Editing a nanobody against a phage head-tail adaptor

The target was a putative SPP1-family phage head-tail adaptor from Bacillota, or possibly one domain of it.

Target sequence: MYNEIIKLRKIDRTYDEVGEPIETSTEIEVYAKILSIGQQEFYMAHTAGLKPELKFEIADYLDYQNESEIEHEGKIYRVLKTYRKSSKALEITVYGGVDLATS

Starting nanobody: QVQLVESGGGPVEAGGSLRLSCAASGRDFAIYDAAWFRQAPGKEREFLSVLWAHDGVTSIADSVKGRFTMSRDPAKITVYLQMNGLKPEDTAVYYCAAKGLGSVSTKPRRVSWDDWGQGTQVTVSS

Predicted complex (target, then binder):
Amino acid sequence: MYNEIIKLRKIDRTYDEVGEPIETSTEIEVYAKILSIGQQEFYMAHTAGLKPELKFEIADYLDYQNESEIEHEGKIYRVLKTYRKSSKALEITVYGGVDLATS
Amino acid sequence: QVQLVESGGGPVEAGGSLRLSCAASGRDFAIYDAAWFRQAPGKEREFLSVLWAHDGVTSIADSVKGRFTMSRDPAKITVYLQMNGLKPEDTAVYYCAAKGLGSVSTKPRRVSWDDWGQGTQVTVSS
Repeated sequence: MYNEIIKLRKIDRTYDEVGEPIETSTEIEVYAKILSIGQQEFYMAHTAGLKPELKFEIADYLDYQNESEIEHEGKIYRVLKTYRKSSKALEITVYGGVDLATS
Repeated sequence: QVQLVESGGGPVEAGGSLRLSCAASGRDFAIYDAAWFRQAPGKEREFLSVLWAHDGVTSIADSVKGRFTMSRDPAKITVYLQMNGLKPEDTAVYYCAAKGLGSVSTKPRRVSWDDWGQGTQVTVSS
């Protein structure tokens, strides 16, 4: 069931001539379900130097617009890959959950 | 937050090469953008290079383009600065910096780097 809430976060970050970061970002809330990461999928990702932590499924791939980050339960993750599971559903594999800064 | 430790500095003769490392602990550069800066005595901090975590793309400041390159080893939670053709004017303390996840904003905003290393000294003799 799609009973988890995640935020798809699109971050646009550039660096000026002196190296100071300049950002804009947007968020969209979508419903998702949490999927297991299979042993073979985990192994192949690690062989490529990746460490997947969670996998989400959203019901409509059109809600995903190449966002680079996902927030779930106060943690922010980097999107590692996506996979079109069916004609509509999209799997999103994420890594590196970091607590959202409060200050 | 991530702790950053630079290494690989030291004395080197002009024309020589050094490879600096910046090791992260806790989390890694799969999430954090990384940069190299340097600061010579009595001068302002100078931006050298940045690596975007998302795709590993790098940008190098014009002042060192062609001599310095930046890279990442995600499996070891390390970024590198390869410095070739070193000159006495490259003498400085070299710092790495990390920038993690952004806050929500619909307008461009200037923000700060989240974490800095303590620096590693590079001294180029003529």

The site combined the target's strands and turn from R9 to E27 with a patch around I76, R78, Y95 and V98. Numbering is sequential along each chain, without an antibody scheme. All structures and outcomes were computed, and none was confirmed experimentally. Each step edited the template, the best binder so far.

As a result of H to L at position 54 (CDR2) and L to P at 101 (CDR3), predicted affinity increased greatly. Histidine had only grazed target R78, whereas leucine packed against it. Proline kept target I76 and exchanged E69 for V98. Better nonpolar packing may explain the gain, and both edits entered the template.

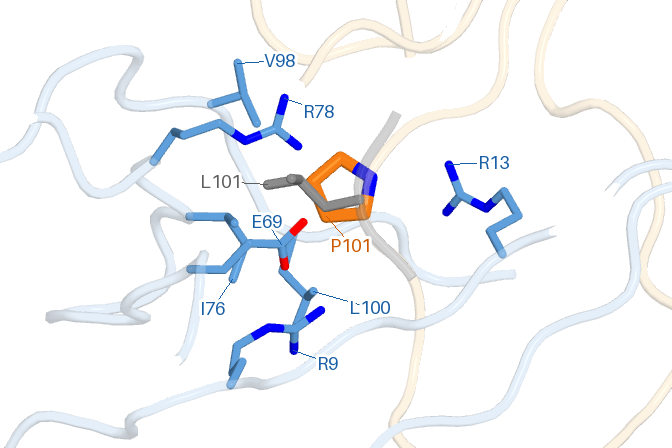
L to P at 101 near target I76 and V98, with the old side chain gray, the new orange and target residues blue. Here and below, any dashes link polar atoms that lie close in one sampled model; some don't hold up in repeat predictions, and the text doesn't count them.

The next step, K to R at 99, V to I at 111 and S to R at 112, all in CDR3, was predicted to be neutral. R99 formed a salt bridge with target E23 but approached the like-charged R13 and R78, perhaps a cancelling trade. I111 kept valine's packing but lost its backbone hydrogen bond to target P21, and R112 found no lasting partner. The template stayed.

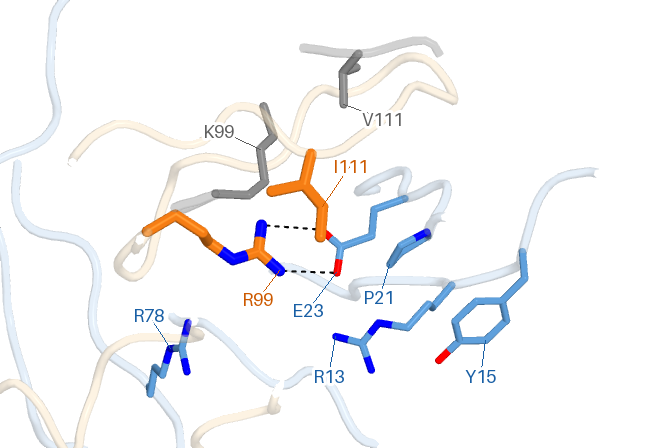
K to R at 99 and V to I at 111, with target R13, P21 and E23.

Within the binder, L to F at 54 with V to I at 111 left modelled affinity about level. The ring left target R78 for N66, S68 and V79, while I111 again lost the backbone bond. Neither was kept.

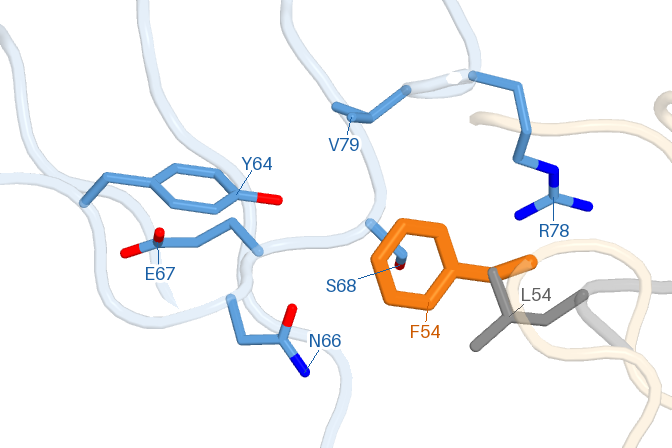
L to F at 54, with target N66, S68, R78 and V79.

With S to N at 103 and P to N at 108 in CDR3, predicted affinity decreased. Both original residues had been peripheral. N108 rested against target T24 and N103 made no stable contact, but the pose moved and binder D33 lost target R13 and Y15. Removing proline may have loosened the loop.

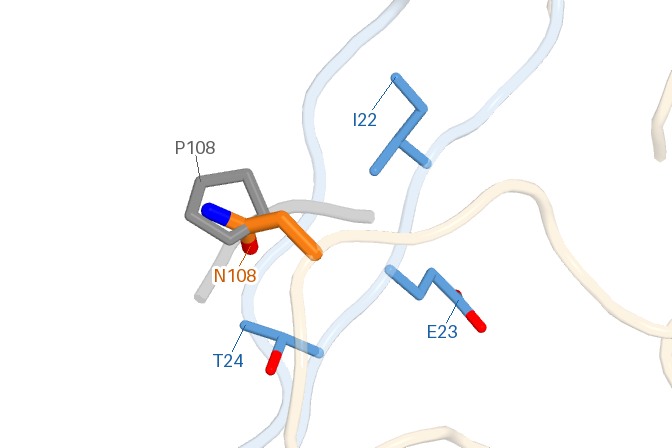
P to N at 108, with target I22, E23 and T24.

Pairing P to I at 101 with P to T at 108 was strongly unfavorable for predicted binding. The prolines had contacted target I76 and V98 and brushed T24, respectively. The variant could not be placed reliably, leaving the cause unresolved.

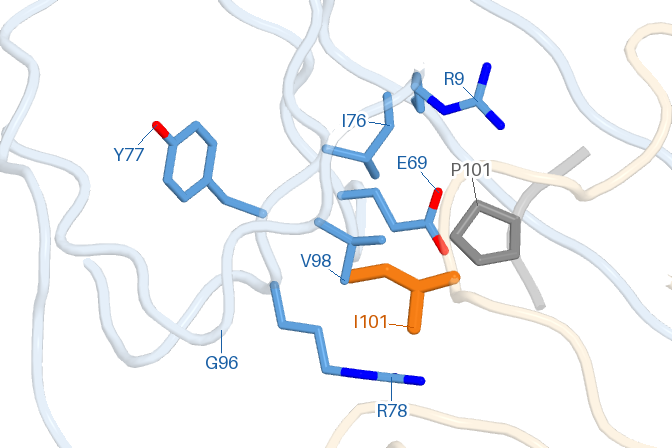
P to I at 101, with target E69, I76 and V98.

In CDR3, K to R at 99, G to L at 100 and T to G at 106 lowered modelled affinity. R99 again paired with target E23 beside the like-charged R13, and position 106 stayed marginal. L100 reached target V98, but glycine's backbone hydrogen bond to R13 disappeared.

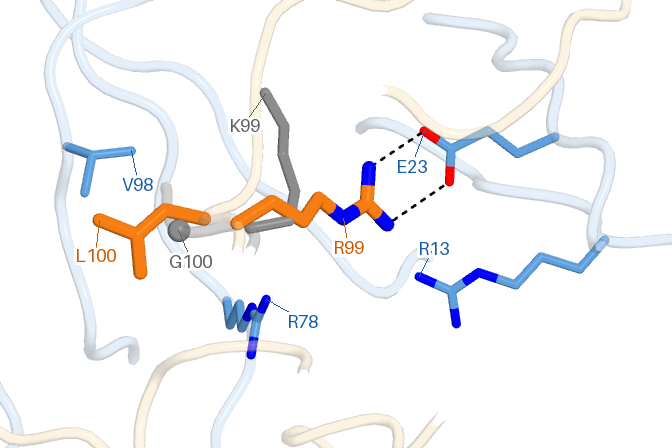
K to R at 99 and G to L at 100 near target R13, E23 and V98, with the old binder laid onto the new pose.

After G to L at 100 alone, predicted affinity fell sharply. Leucine again traded the bond to target R13 for V98 packing, and binder D33 lost target Y15 as the pose moved. Glycine, having no side chain, probably let the backbone approach R13 closely.

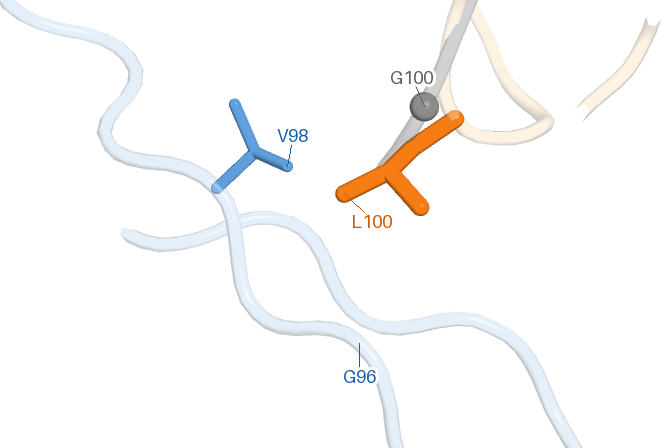
G to L at 100 near target G96 and V98, with the old binder laid onto the new pose.

The combination of W to P at 52 (CDR2), G to L at 102 and V to F at 104 (CDR3) was predicted to be very unfavorable. W52 had packed on target Y15 and bonded to the R13 backbone, G102 had bonded to R9, and V104 had lain along S25 to E27. No trustworthy pose emerged. Proline lacks tryptophan's hydrogen-bond donor, but any of the edits could have been responsible.

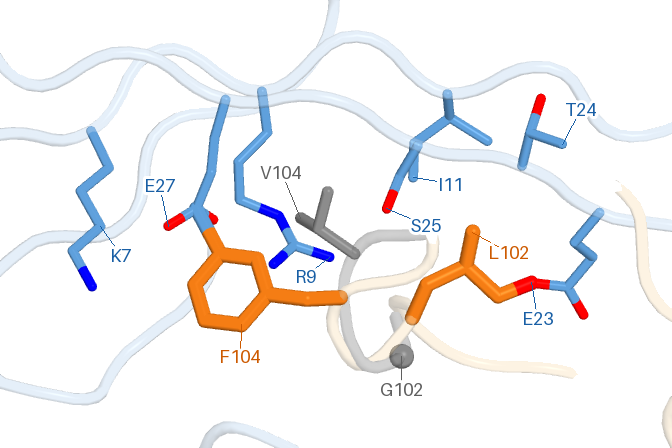
G to L at 102 and V to F at 104, with target R9, S25 and E27.

On its own, R to Y at 110 in CDR3 greatly reduced modelled affinity. Arginine had formed salt bridges with target D16 and E20 and packed on I22. The uncharged tyrosine gave no dependable pose, suggesting that this acidic turn needed a positive partner.

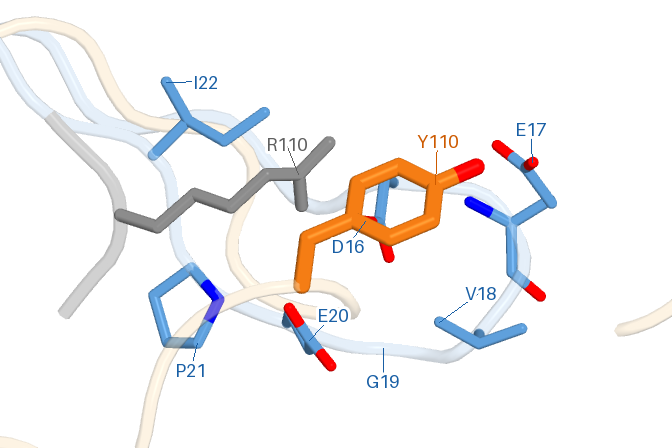
R to Y at 110 near target D16, E20 and I22, with the variant laid onto the earlier pose.

As a result of P to A at 101, predicted affinity increased. Alanine kept target I76 but lost V98. In the shifted pose, binder D33 gained a salt bridge to target R78 and binder F47 reached E20. Those contacts also arose in unimproved variants, so they did not explain the gain. A101 joined the template.

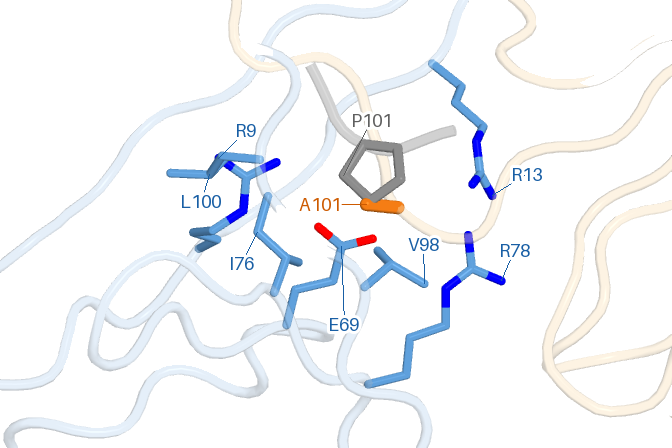
P to A at 101, with target I76, R78 and V98.

The CDR3 edits A to P at 101, S to P at 103 and S to R at 105 were favorable for predicted binding. P101 packed on target E69, I76 and V98 and bonded backbone to backbone with the target's own A101. P103 gave up serine's hydrogen bonds. R105 retained backbone pairing with target S25 and added a salt bridge to E23, a natural partner for arginine. All three entered the template, their separate contributions unknown.

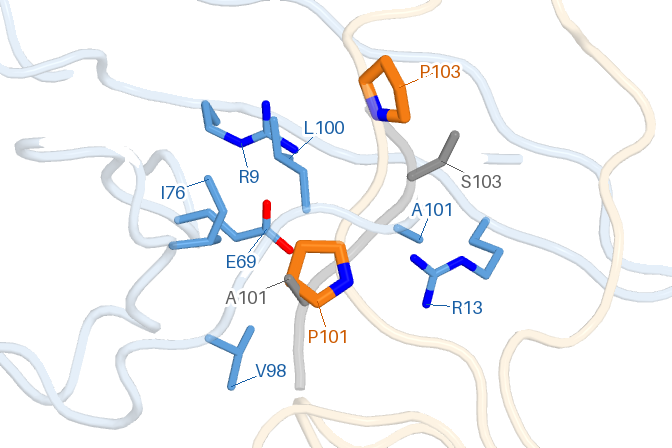
A to P at 101 and S to P at 103, with target E69, I76, V98 and A101.

Within CDR2, A to W at 53 sharply decreased modelled affinity. Like alanine, tryptophan hardly reached target R78, while binder Y32 lost target V98 and binder P101 lost E69. The bulk may have disturbed neighboring packing.

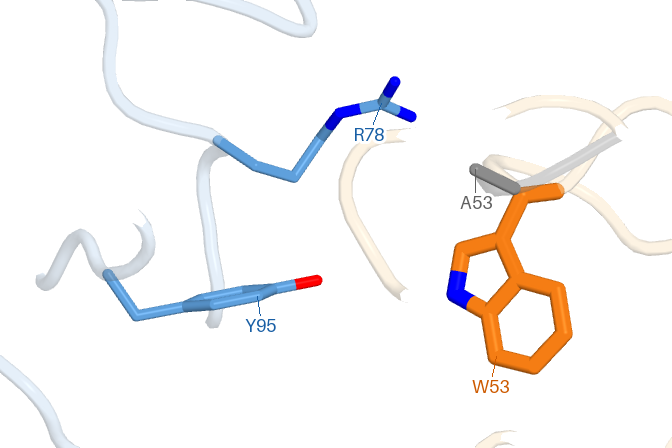
A to W at 53, with target R78 and Y95.

Following V to E at 104, R to H at 109 and V to Q at 111 in CDR3, predicted affinity dropped steeply, with no reliable pose. V104 had packed on target E27, while R109 and V111 had paired with the backbones of E23 and P21. Glutamate may have been repelled by E27, though that edit was not isolated.

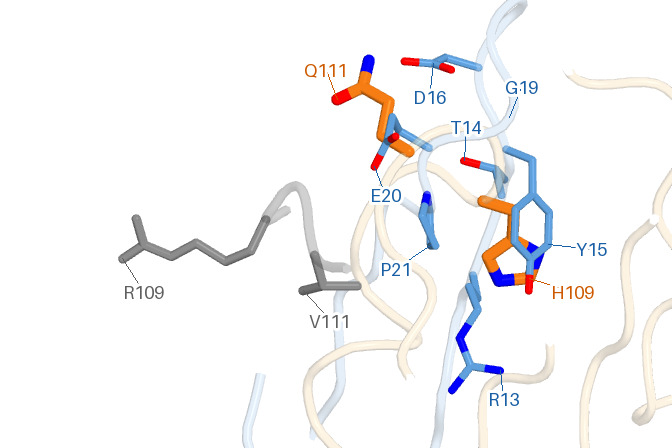
V to Q at 111 and R to H at 109 near target Y15 and P21, with the variant laid onto the earlier pose.

Together, A to L at 30 (CDR1) and W to D at 52 were predicted to be unfavorable. Position 30 still only skimmed target L50. Aspartate replaced neither tryptophan's packing on target Y15 nor its bond to R13, the likelier cause.

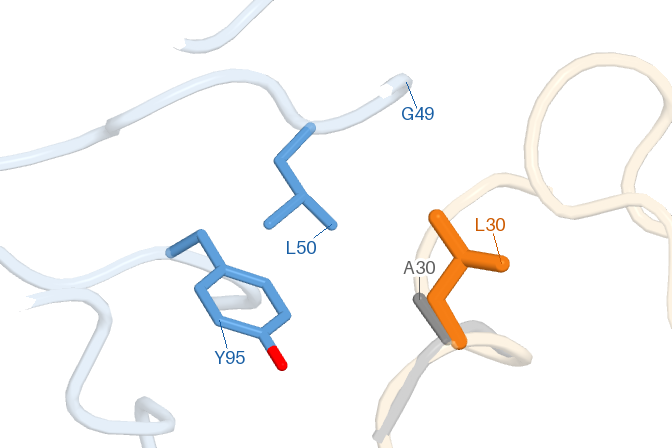
A to L at 30, with target G49, L50 and Y95.

In this template, K to R at 99 with V to I at 111 greatly lowered modelled affinity. R99 gained target E23, I111 lost its bond to P21, and binder D33 lost its R13 salt bridge. Similar changes had been tolerated earlier; perhaps E23 now offered less because binder R105 already engaged it.

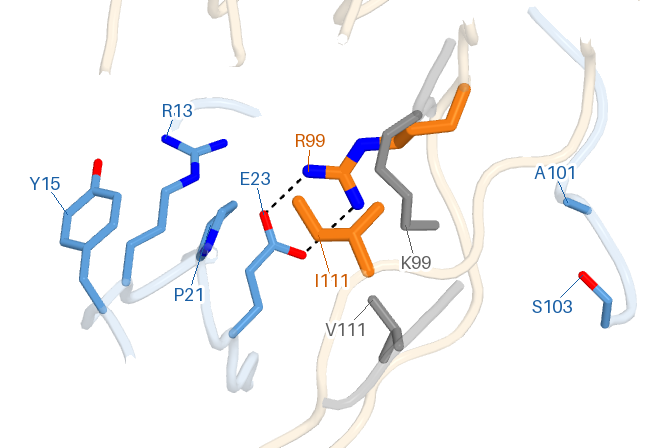
K to R at 99 and V to I at 111, with target R13, P21 and E23.

With A to W at 53, T to P at 58 (CDR2) and G to Q at 102, predicted affinity decreased. Tryptophan now packed on target R78, L80 and Y95, position 58 stayed off the interface, and Q102 kept the backbone bond to R9. Binder D28 and Y32 lost target V98, possibly outweighing the new packing.

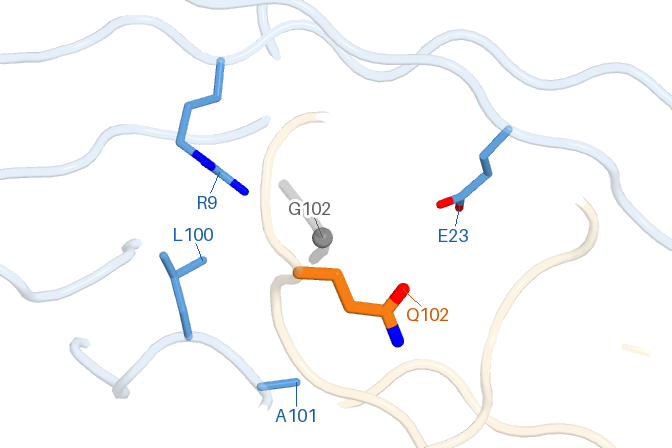
G to Q at 102, with target R9 and E23.

The CDR3 set K to E at 99, P to Y at 101 and K to Q at 107 was unfavorable for predicted binding. Tyrosine kept proline's contacts and added a hydrogen bond to target R78, and position 107 remained peripheral. E99 gave up packing on target R13 and sat near the like-charged E23, a plausible penalty.

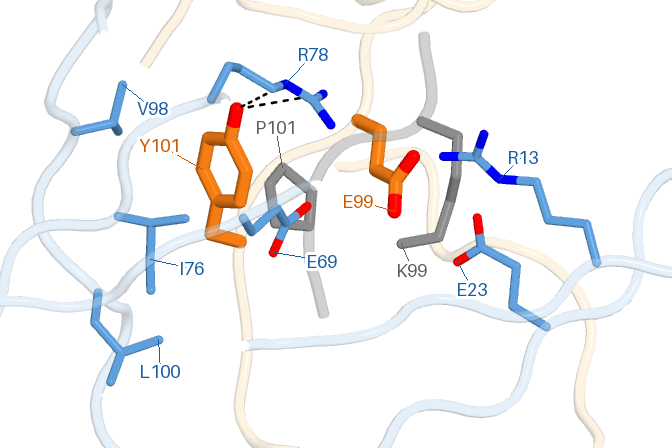
P to Y at 101 and K to E at 99, with target R13, E23, I76 and R78.

The best design carried H to L at 54, L to P at 101, S to P at 103 and S to R at 105. Its interface was confidently modelled, and its predicted binding far exceeded that of the start.

Final nanobody: QVQLVESGGGPVEAGGSLRLSCAASGRDFAIYDAAWFRQAPGKEREFLSVLWALDGVTSIADSVKGRFTMSRDPAKITVYLQMNGLKPEDTAVYYCAAKGPGPVRTKPRRVSWDDWGQGTQVTVSS

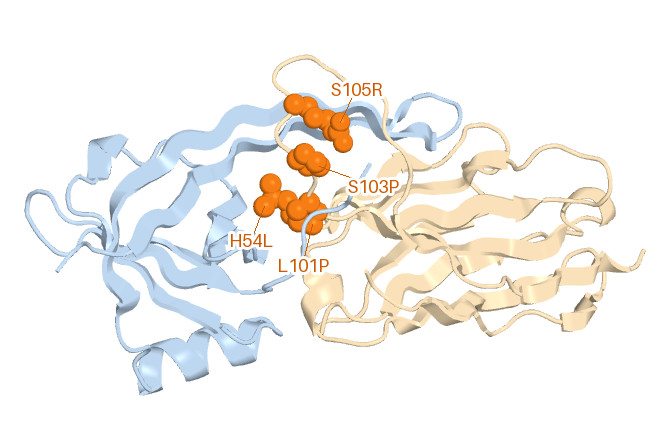
The whole final complex, with the target pale blue, the binder pale orange and side chains differing from the start as orange spheres.

Overall, the predictions favored a CDR3 paired with the target's backbone through binder positions 105, 109 and 111. Positive side chains suited the acidic surface: arginine at 110 for target D16 and, within a combined edit, at 105 for E23. Around target R13 and Y15, they favored keeping binder D33, W52, K99 and a glycine at 100. The patch at target I76, R78 and V98 suited nonpolar packing, with leucine at 54 and a compact proline or alanine at 101. They argued against bulk at 53 or 100 and against losing the charge at 110. Less certainly, they disfavored acidic residues facing target E23 or E27 and the replacement of binder P108 or V111.